Design review: a nanobody against a Flavobacteriaceae HMA domain

A phenalylanine projects from a helix at the centre of this site on the target, an HMA domain-containing protein from Flavobacteriaceae. All structures and outcomes described here are computed predictions, and none has been verified by measurement.

Target sequence: MILVFKTNIFKQLEFHVKALLYSLKNISTIDFDFEDCDKILRVEATEDLSSEIELLLNSKGFYCKELE

Starting nanobody: QWQLVESGGGLVQAGGSLRLSCTASGFTVSIAVMGWYRQTAGNEREWVAAITSDGITGYADSVKGRFTISRDNAKNTVYLQMNSLKPEDTAVYYCAALDEATAFSPDAETYWGQGTPVTVSS

This is the structural model for those sequences.
């Protein structure tokens, strides 16, 4: 399934954010849209990790909110 | 200045193992996100694995279960243990570092080593 988030993640933060997200089980693909004004993050996962992703990124100082 | 020196690359048979090392100078590895990218000819660098300053480790799906990143603060060194190597793992491997304390600054930089080549023969 594809999970989609509004973020404040710009290009140089990609390295750090990938370390955090790939520490979670069942993530296969992470895509950033740095050109979008909402800095869209797309995560392909086998289960709904929305709350885990928000909590992890928010706890590290990133803004991250799921788009429904 | 921040510098990164990789070592441990080489030629290895499929199914074999290598350990890459990345020794840092000018900073303490414990303050940074440390990690590894790899690059094949004609392609962009691919994110492989990283360890955060507080020890969170992440791995790209293609290497999960085969590669292990670790950090030795006493030696100021980060390792990538690569097991069950496949021909698809053939690449130049680059160590990378980003200072977590300044990562949100407009002046933040990712620091790179010069790369260490790894060839996995079939």
């Amino acid at each position: 399934m594809i999970l989609v988030f509004k973020t404040n993640i710009f290009k140089q933060l990609e390295f750090h954010v990938k370390a955090l997200l790939y520490s979670l089980k069942n993530i296969s693909t992470i895509d950033f849209d740095f050109e979008d004004c909402d800095k869209i993050l797309r995560v392909e996962a086998t289960e709904d990790l929305s709350s885990e992703i928000e909590l992890l990124l928010n706890s590290k100082g990133f803004y991250c909110k799921e788009l429904e | 200045q921040w510098q990164l020196v990789e070592s441990g690359g080489g030629l290895v048979q499929a199914g074999g193992s290598l350990r890459l090392s990345c020794t840092a100078s000018g900073f303490t590895v414990s303050i940074a996100v440390m990690g590894w990218y790899r690059q094949t000819a004609g392609n962009e660098r691919e994110w492989v694995a990283a360890i955060t300053s507080d020890g969170i480790t992440g791995y790209a799906d293609s290497v999960k279960g085969r590669f292990t990143i670790s950090r030795d603060n006493a030696k100021n060194t980060v390792y990538l243990q690569m097991n069950s190597l496949k021909p698809e793992d053939t690449a130049v491997y680059y160590c990378a570092a980003l200072d977590e304390a300044t990562a949100f600054s407009p002046d933040a930089e990712t620091y790179w080593g010069q790369g260490t080549p790894v060839t996995v023969s079939s």

Numbering is sequential along each chain and follows no antibody scheme. Initially, binder Val33, Tyr37, Trp47, Ala96 and Leu98 surround that phenylalanine, target Phe15. CDR2 reaches target Ala19, Leu20 and Lys60, while CDR3 meets target Gln12, Leu13 and His16. Each variant is made from, and compared with, the best design so far, called the parent.

1. Owing to D54W and T57Q, the complex is predicted to weaken greatly. In the parent, binder Asp54 forms a salt bridge with target Lys60, while binder Thr57 only grazes the helix. Tryptophan cannot replace that charge pair, a plausible cost, though the variant has no reliable pose to inspect.

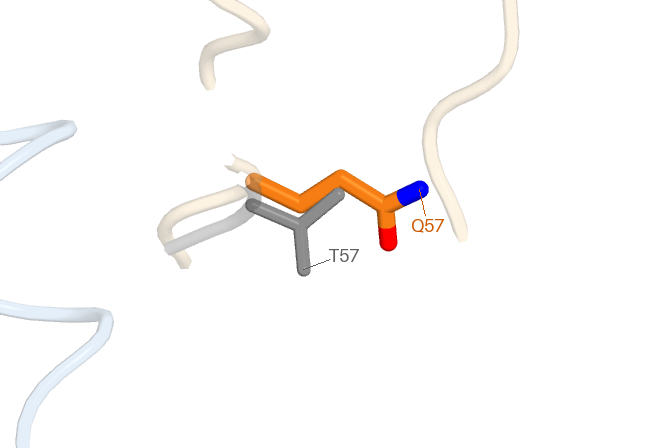
T57Q, with the old side chain gray and the new one orange; target residues, blue elsewhere, are too distant to be drawn. Throughout, dashed lines are the polar contacts of just the one model drawn; the discussion ignores those that don't recur across predictions.

2. If A50K, F104L and A108G are introduced, binding is expected to weaken sharply. Binder Ala50 rests against target Ala19, and binder Phe104 against target Leu13, Gly61 and Phe62. The variant cannot be placed with confidence, but a long, charged lysine may fit poorly where alanine sat.

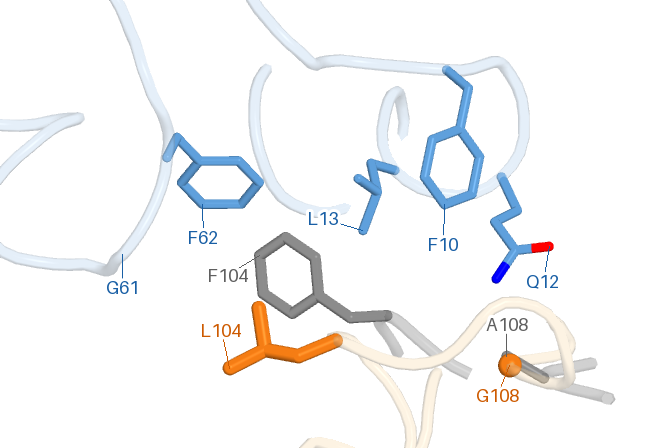
F104L and A108G, laid onto the parent's pose, with target Phe10, Gln12, Leu13, Gly61 and Phe62.

3. Within the binder, Y59K, L98V and P106L decrease predicted affinity. Of the residues replaced, only Leu98 makes substantial contact, with target Phe15. The shorter valine might fall short of that ring, although the new pose is uncertain.

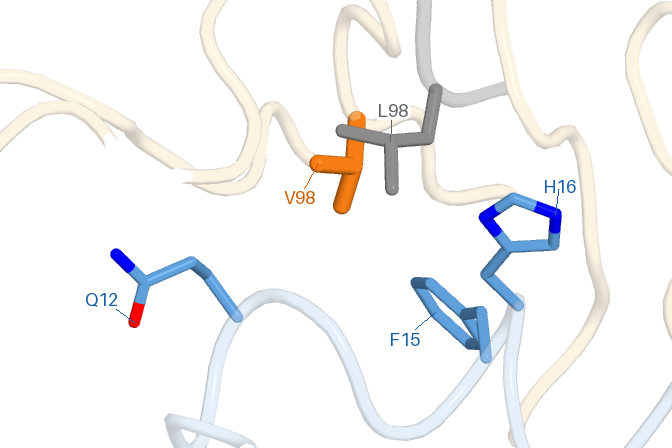
L98V with target Gln12, Phe15 and His16.

4. With V33I, M34V and D54E, the modelled complex weakens. Binder Val33 lies against target Phe15 and His16, and binder Asp54 pairs with target Lys60. Glutamate keeps the charge but adds length, which could disturb that pairing; no dependable pose settles the question.

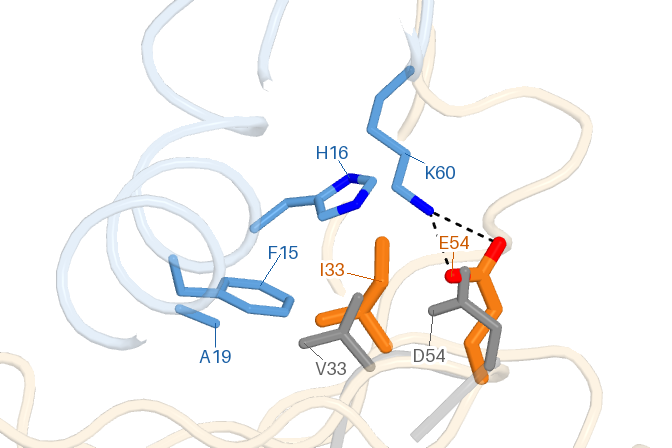
V33I and D54E with target Phe15, His16, Ala19 and Lys60.

5. If V33I, T57I and F104L are introduced, predicted binding improves. Binder Ile33 stays against target Phe15 and His16, and binder Ile57 remains peripheral. Binder Leu104 keeps target Gly61 and Phe62 but lets go of Leu13, while binder Ala103 takes over from Glu100 against target His16. These contacts do not clearly explain the gain. The variant becomes the parent.

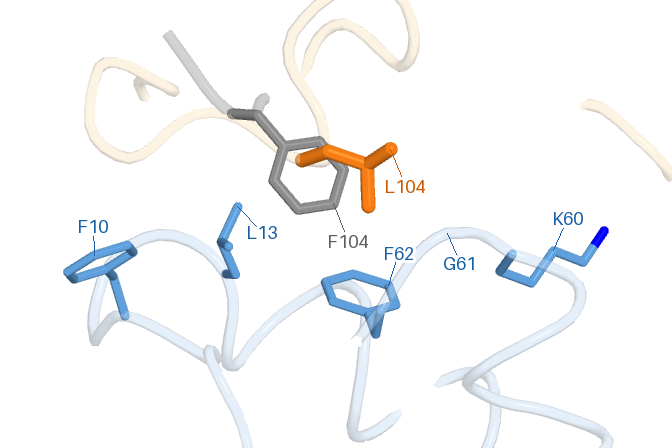
F104L with target Phe10, Leu13, Gly61 and Phe62.

6. The I33T and L104G mutations increase predicted affinity. In CDR1, Thr33 preserves the packing against target Phe15 and His16 and adds a hydrogen bond to the histidine. Threonine is branched like isoleucine but carries a hydroxyl, which plausibly suits a nonpolar ring beside a polar one. Gly104 gives up the leucine's packing, yet may let CDR3 settle differently. Binder Thr52 and Glu100 now meet target His16, and binder Ser105 makes a backbone hydrogen bond to target Gln12, while binder Ala103 and Pro106 lose their packing on target His16 and Phe10, respectively. Both mutations are carried forward.

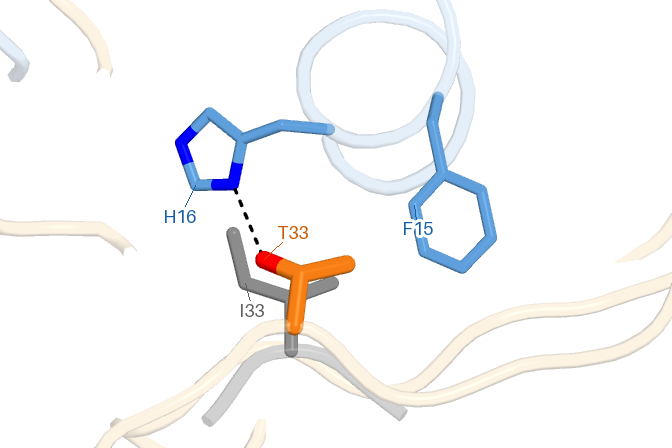
I33T with target Phe15 and His16.

7. Owing to G35M and P106Q, the complex is expected to weaken greatly. Binder Gly35 lies at the edge of target Phe15, and binder Pro106 makes a backbone hydrogen bond to target Gln12. Methionine may take up room the phenyl ring needs, though no reliable pose emerges.

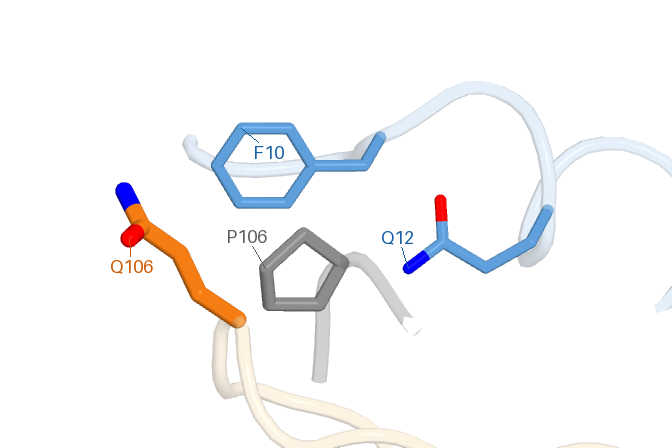
P106Q with target Phe10 and Gln12.

8. If Y59H, T102R and A103S are introduced, binding is predicted to improve. Before and after, binder positions 59 and 103 only brush target Tyr22 and Leu13, respectively, and position 102 has no lasting contact. The contacts leave the gain unexplained. All three mutations join the parent.

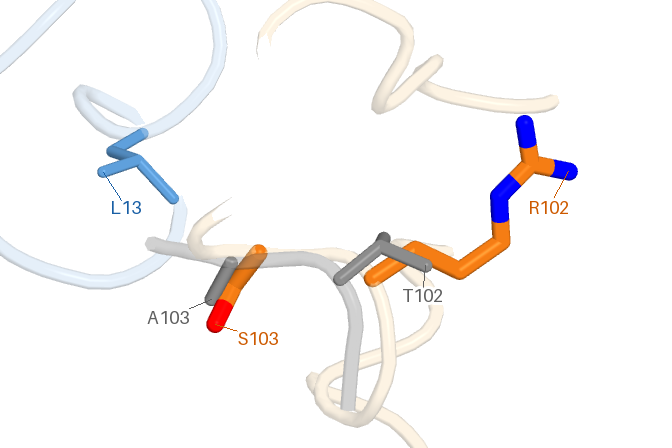
A103S and T102R with target Leu13.

9. Within the binder, T33Y, P106L and A108Q sharply decrease predicted affinity. The parent uses Thr33 to bond with target His16, and Pro106 and Ala108 to hold target Gln12. Tyrosine is probably too bulky for the threonine's place, but with the pose unresolved, either region could be responsible.

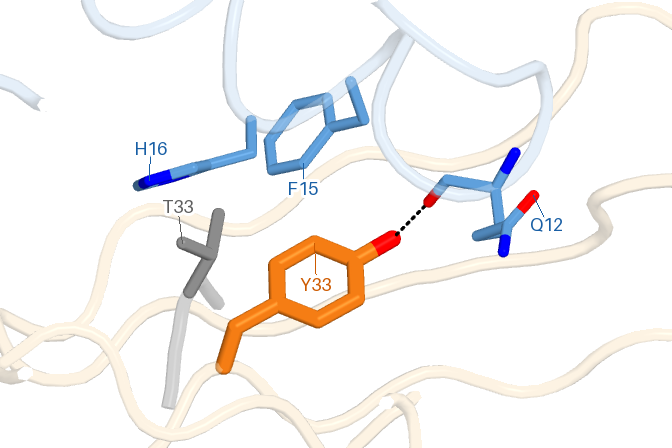
T33Y with target Gln12, Phe15 and His16.

10. With M34F, H59V and T110I, the computed complex weakens. Binder positions 34 and 59 remain marginal contacts, while Ile110 presses against target Phe15 where threonine only skimmed target Gln12. Added hydrophobic contact thus brings no net benefit here, and the cause of the loss is unclear.

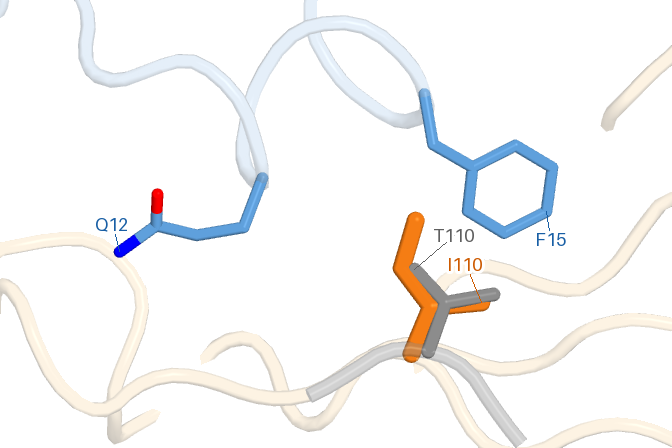
T110I with target Gln12 and Phe15.

11. If I57W, G58Y and D107E are introduced, predicted binding weakens greatly. Binder Ile57 and Gly58 lightly touch the target helix around Ala19 and Ser23, and binder Asp107 grazes target Gln12. Two adjacent aromatic side chains could crowd the helix or distort CDR2; the variant has no trustworthy pose.

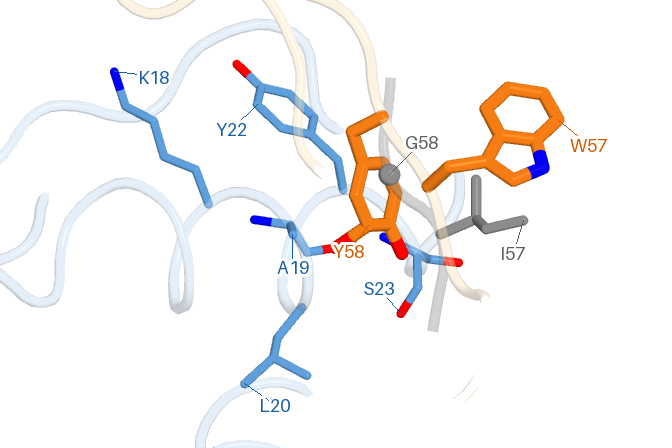
G58Y and I57W with target Lys18, Ala19, Leu20, Tyr22 and Ser23.

12. The I57T, H59Y and S103A mutations decrease predicted affinity. Each restores a starting residue, and their light contacts with target Ala19, Ser23, Tyr22 and Leu13 are unchanged. This supports the parent's three residues as a group without revealing why.

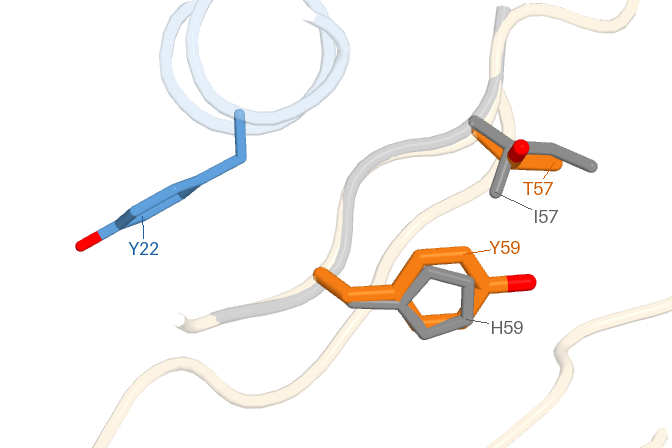
I57T and H59Y with target Tyr22.

13. Owing to G35I and A108D, the modelled complex weakens severely. Isoleucine adds bulk where binder Gly35 borders target Phe15, and aspartate puts a charge where binder Ala108 rests on target Gln12. No convincing pose results. As in variant 7, crowding at position 35 is plausible, but neither variant isolates it.

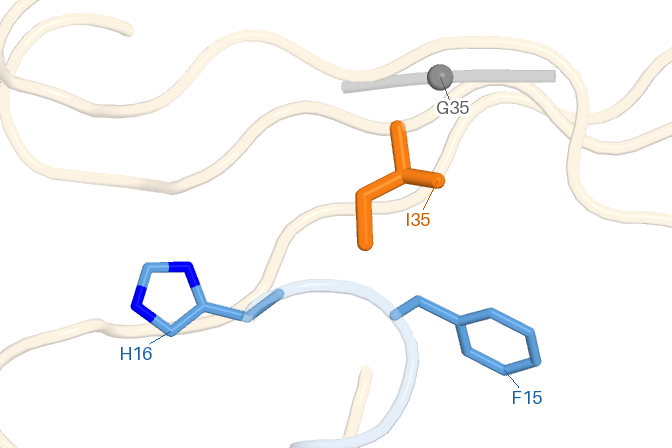
G35I with target Phe15 and His16.

14. If T33I, H59Y and S105T are introduced, binding is expected to weaken greatly. Binder Ile33 retains its packing but cannot hydrogen-bond to target His16, and binder Thr105 loses the backbone bond to target Gln12. Binder Thr52 also leaves the histidine, and a new bond to it from binder Ser103 apparently fails to compensate. Isoleucine, acceptable in variant 5, seems a poorer choice than threonine in this parent.

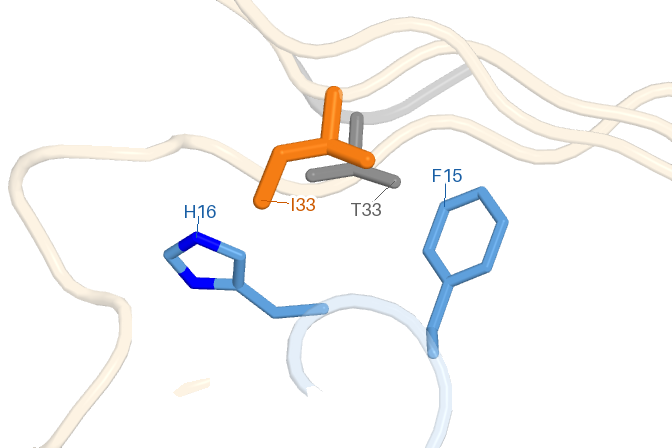
T33I with target Phe15 and His16.

15. Within the binder, A50L, A96V and L98M sharply decrease predicted affinity. All three positions still contact target Phe15, but the pose shifts. Binder Thr33 loses its hydrogen bond to target His16, and binder Trp47 loses both its bond to the backbone of target Phe15 and its packing on Ala19. New contacts appear, including binder Tyr37 with target Glu14 and binder Ile56 with target Tyr22. The likely reading is that an overfilled pocket displaces the helix from its better position.

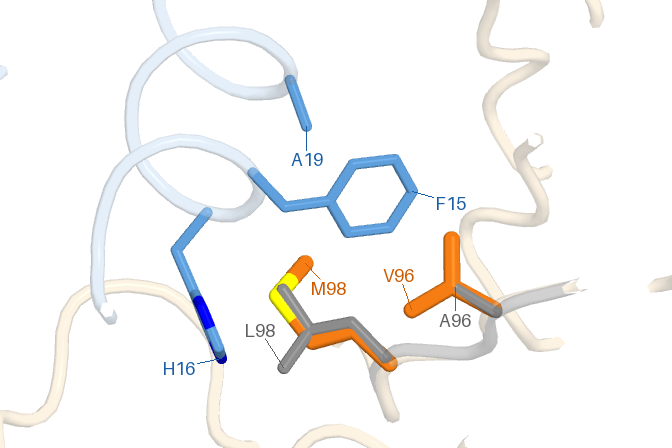
L98M and A96V, with the parent laid onto the new pose, beside target Phe15, His16 and Ala19.

16. With T33V, S103A and T110V, the complex is predicted to weaken. Valine resembles threonine in shape and keeps the packing, but lacks the hydroxyl to bond with target His16. Binder Thr52 again leaves that histidine. At target Gln12, binder Val110 adds packing, and a backbone bond from Ala108 replaces the one from Ser105. Together with variant 14, this suggests that the Thr33 hydroxyl matters, although other mutations accompany both tests.

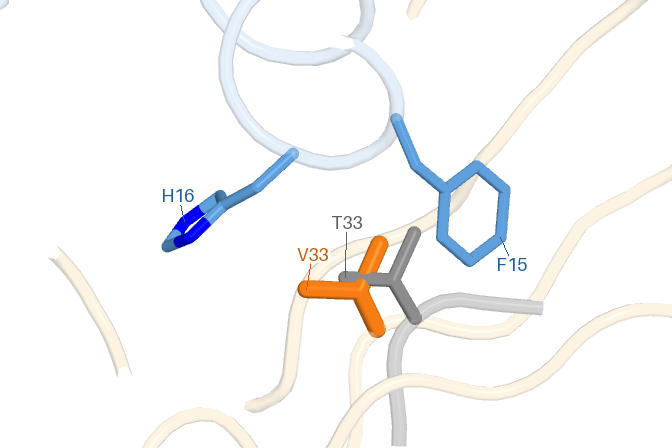
T33V with target Phe15 and His16.

17. If I57L, G58R and L98F are introduced, computed binding weakens greatly. Binder Leu98 sits against target Phe15, while binder Ile57 and Gly58 skirt target Ala19 and Ser23. Larger side chains could obstruct either place, but the variant's pose is too uncertain to tell.

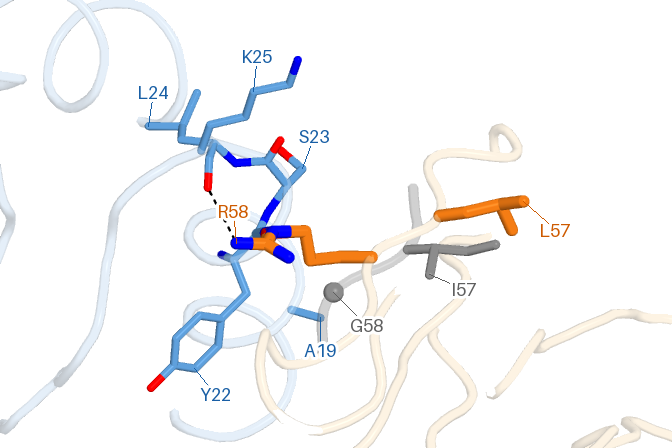
G58R and I57L with target Ala19, Tyr22, Ser23, Leu24 and Lys25.

The best design is variant 8, which carries V33T, T57I, Y59H, T102R, A103S and F104G and is predicted to bind far better than the start.

Final sequence: QWQLVESGGGLVQAGGSLRLSCTASGFTVSIATMGWYRQTAGNEREWVAAITSDGIIGHADSVKGRFTISRDNAKNTVYLQMNSLKPEDTAVYYCAALDEARSGSPDAETYWGQGTPVTVSS

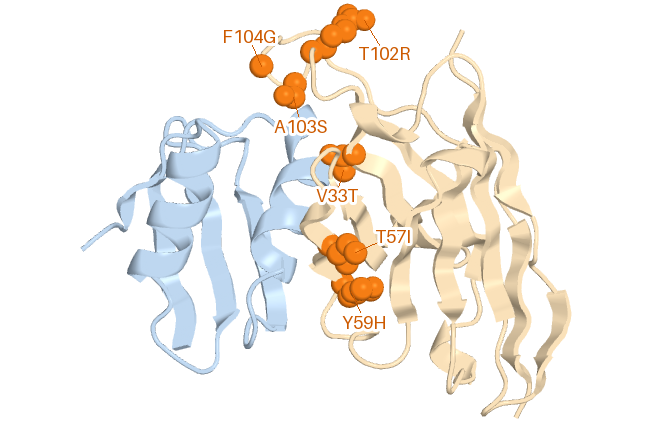
The final complex, with the target pale blue, the binder pale orange and the side chains that differ from the start as orange spheres.

The predictions favor a hydrophobic pocket with room for target Phe15: aromatic Tyr37 and Trp47, aliphatic Leu98, and small Gly35, Ala50 and Ala96 on the binder. Trp47 also bonds to that phenylalanine's backbone and covers target Lys18, Ala19 and Tyr22. Target His16 appears best served by a compact hydrogen-bonding residue, binder Thr33, supported by Thr52 and Glu100.

Around this core, the favored design keeps binder Asp54 paired with target Lys60 and hydrophobic binder Ile56 against target Leu20. Its CDR3 holds target Gln12 through backbone bonds from Ser105 and Pro106 and packing by the small Ala108, with no need for a large side chain at 104. The predictions discourage enlarging the pocket lining, adding bulk at binder positions 33 or 58, replacing Asp54, and trading hydrogen bonds for extra packing. Every variant combines mutations, so each single-position preference remains an inference.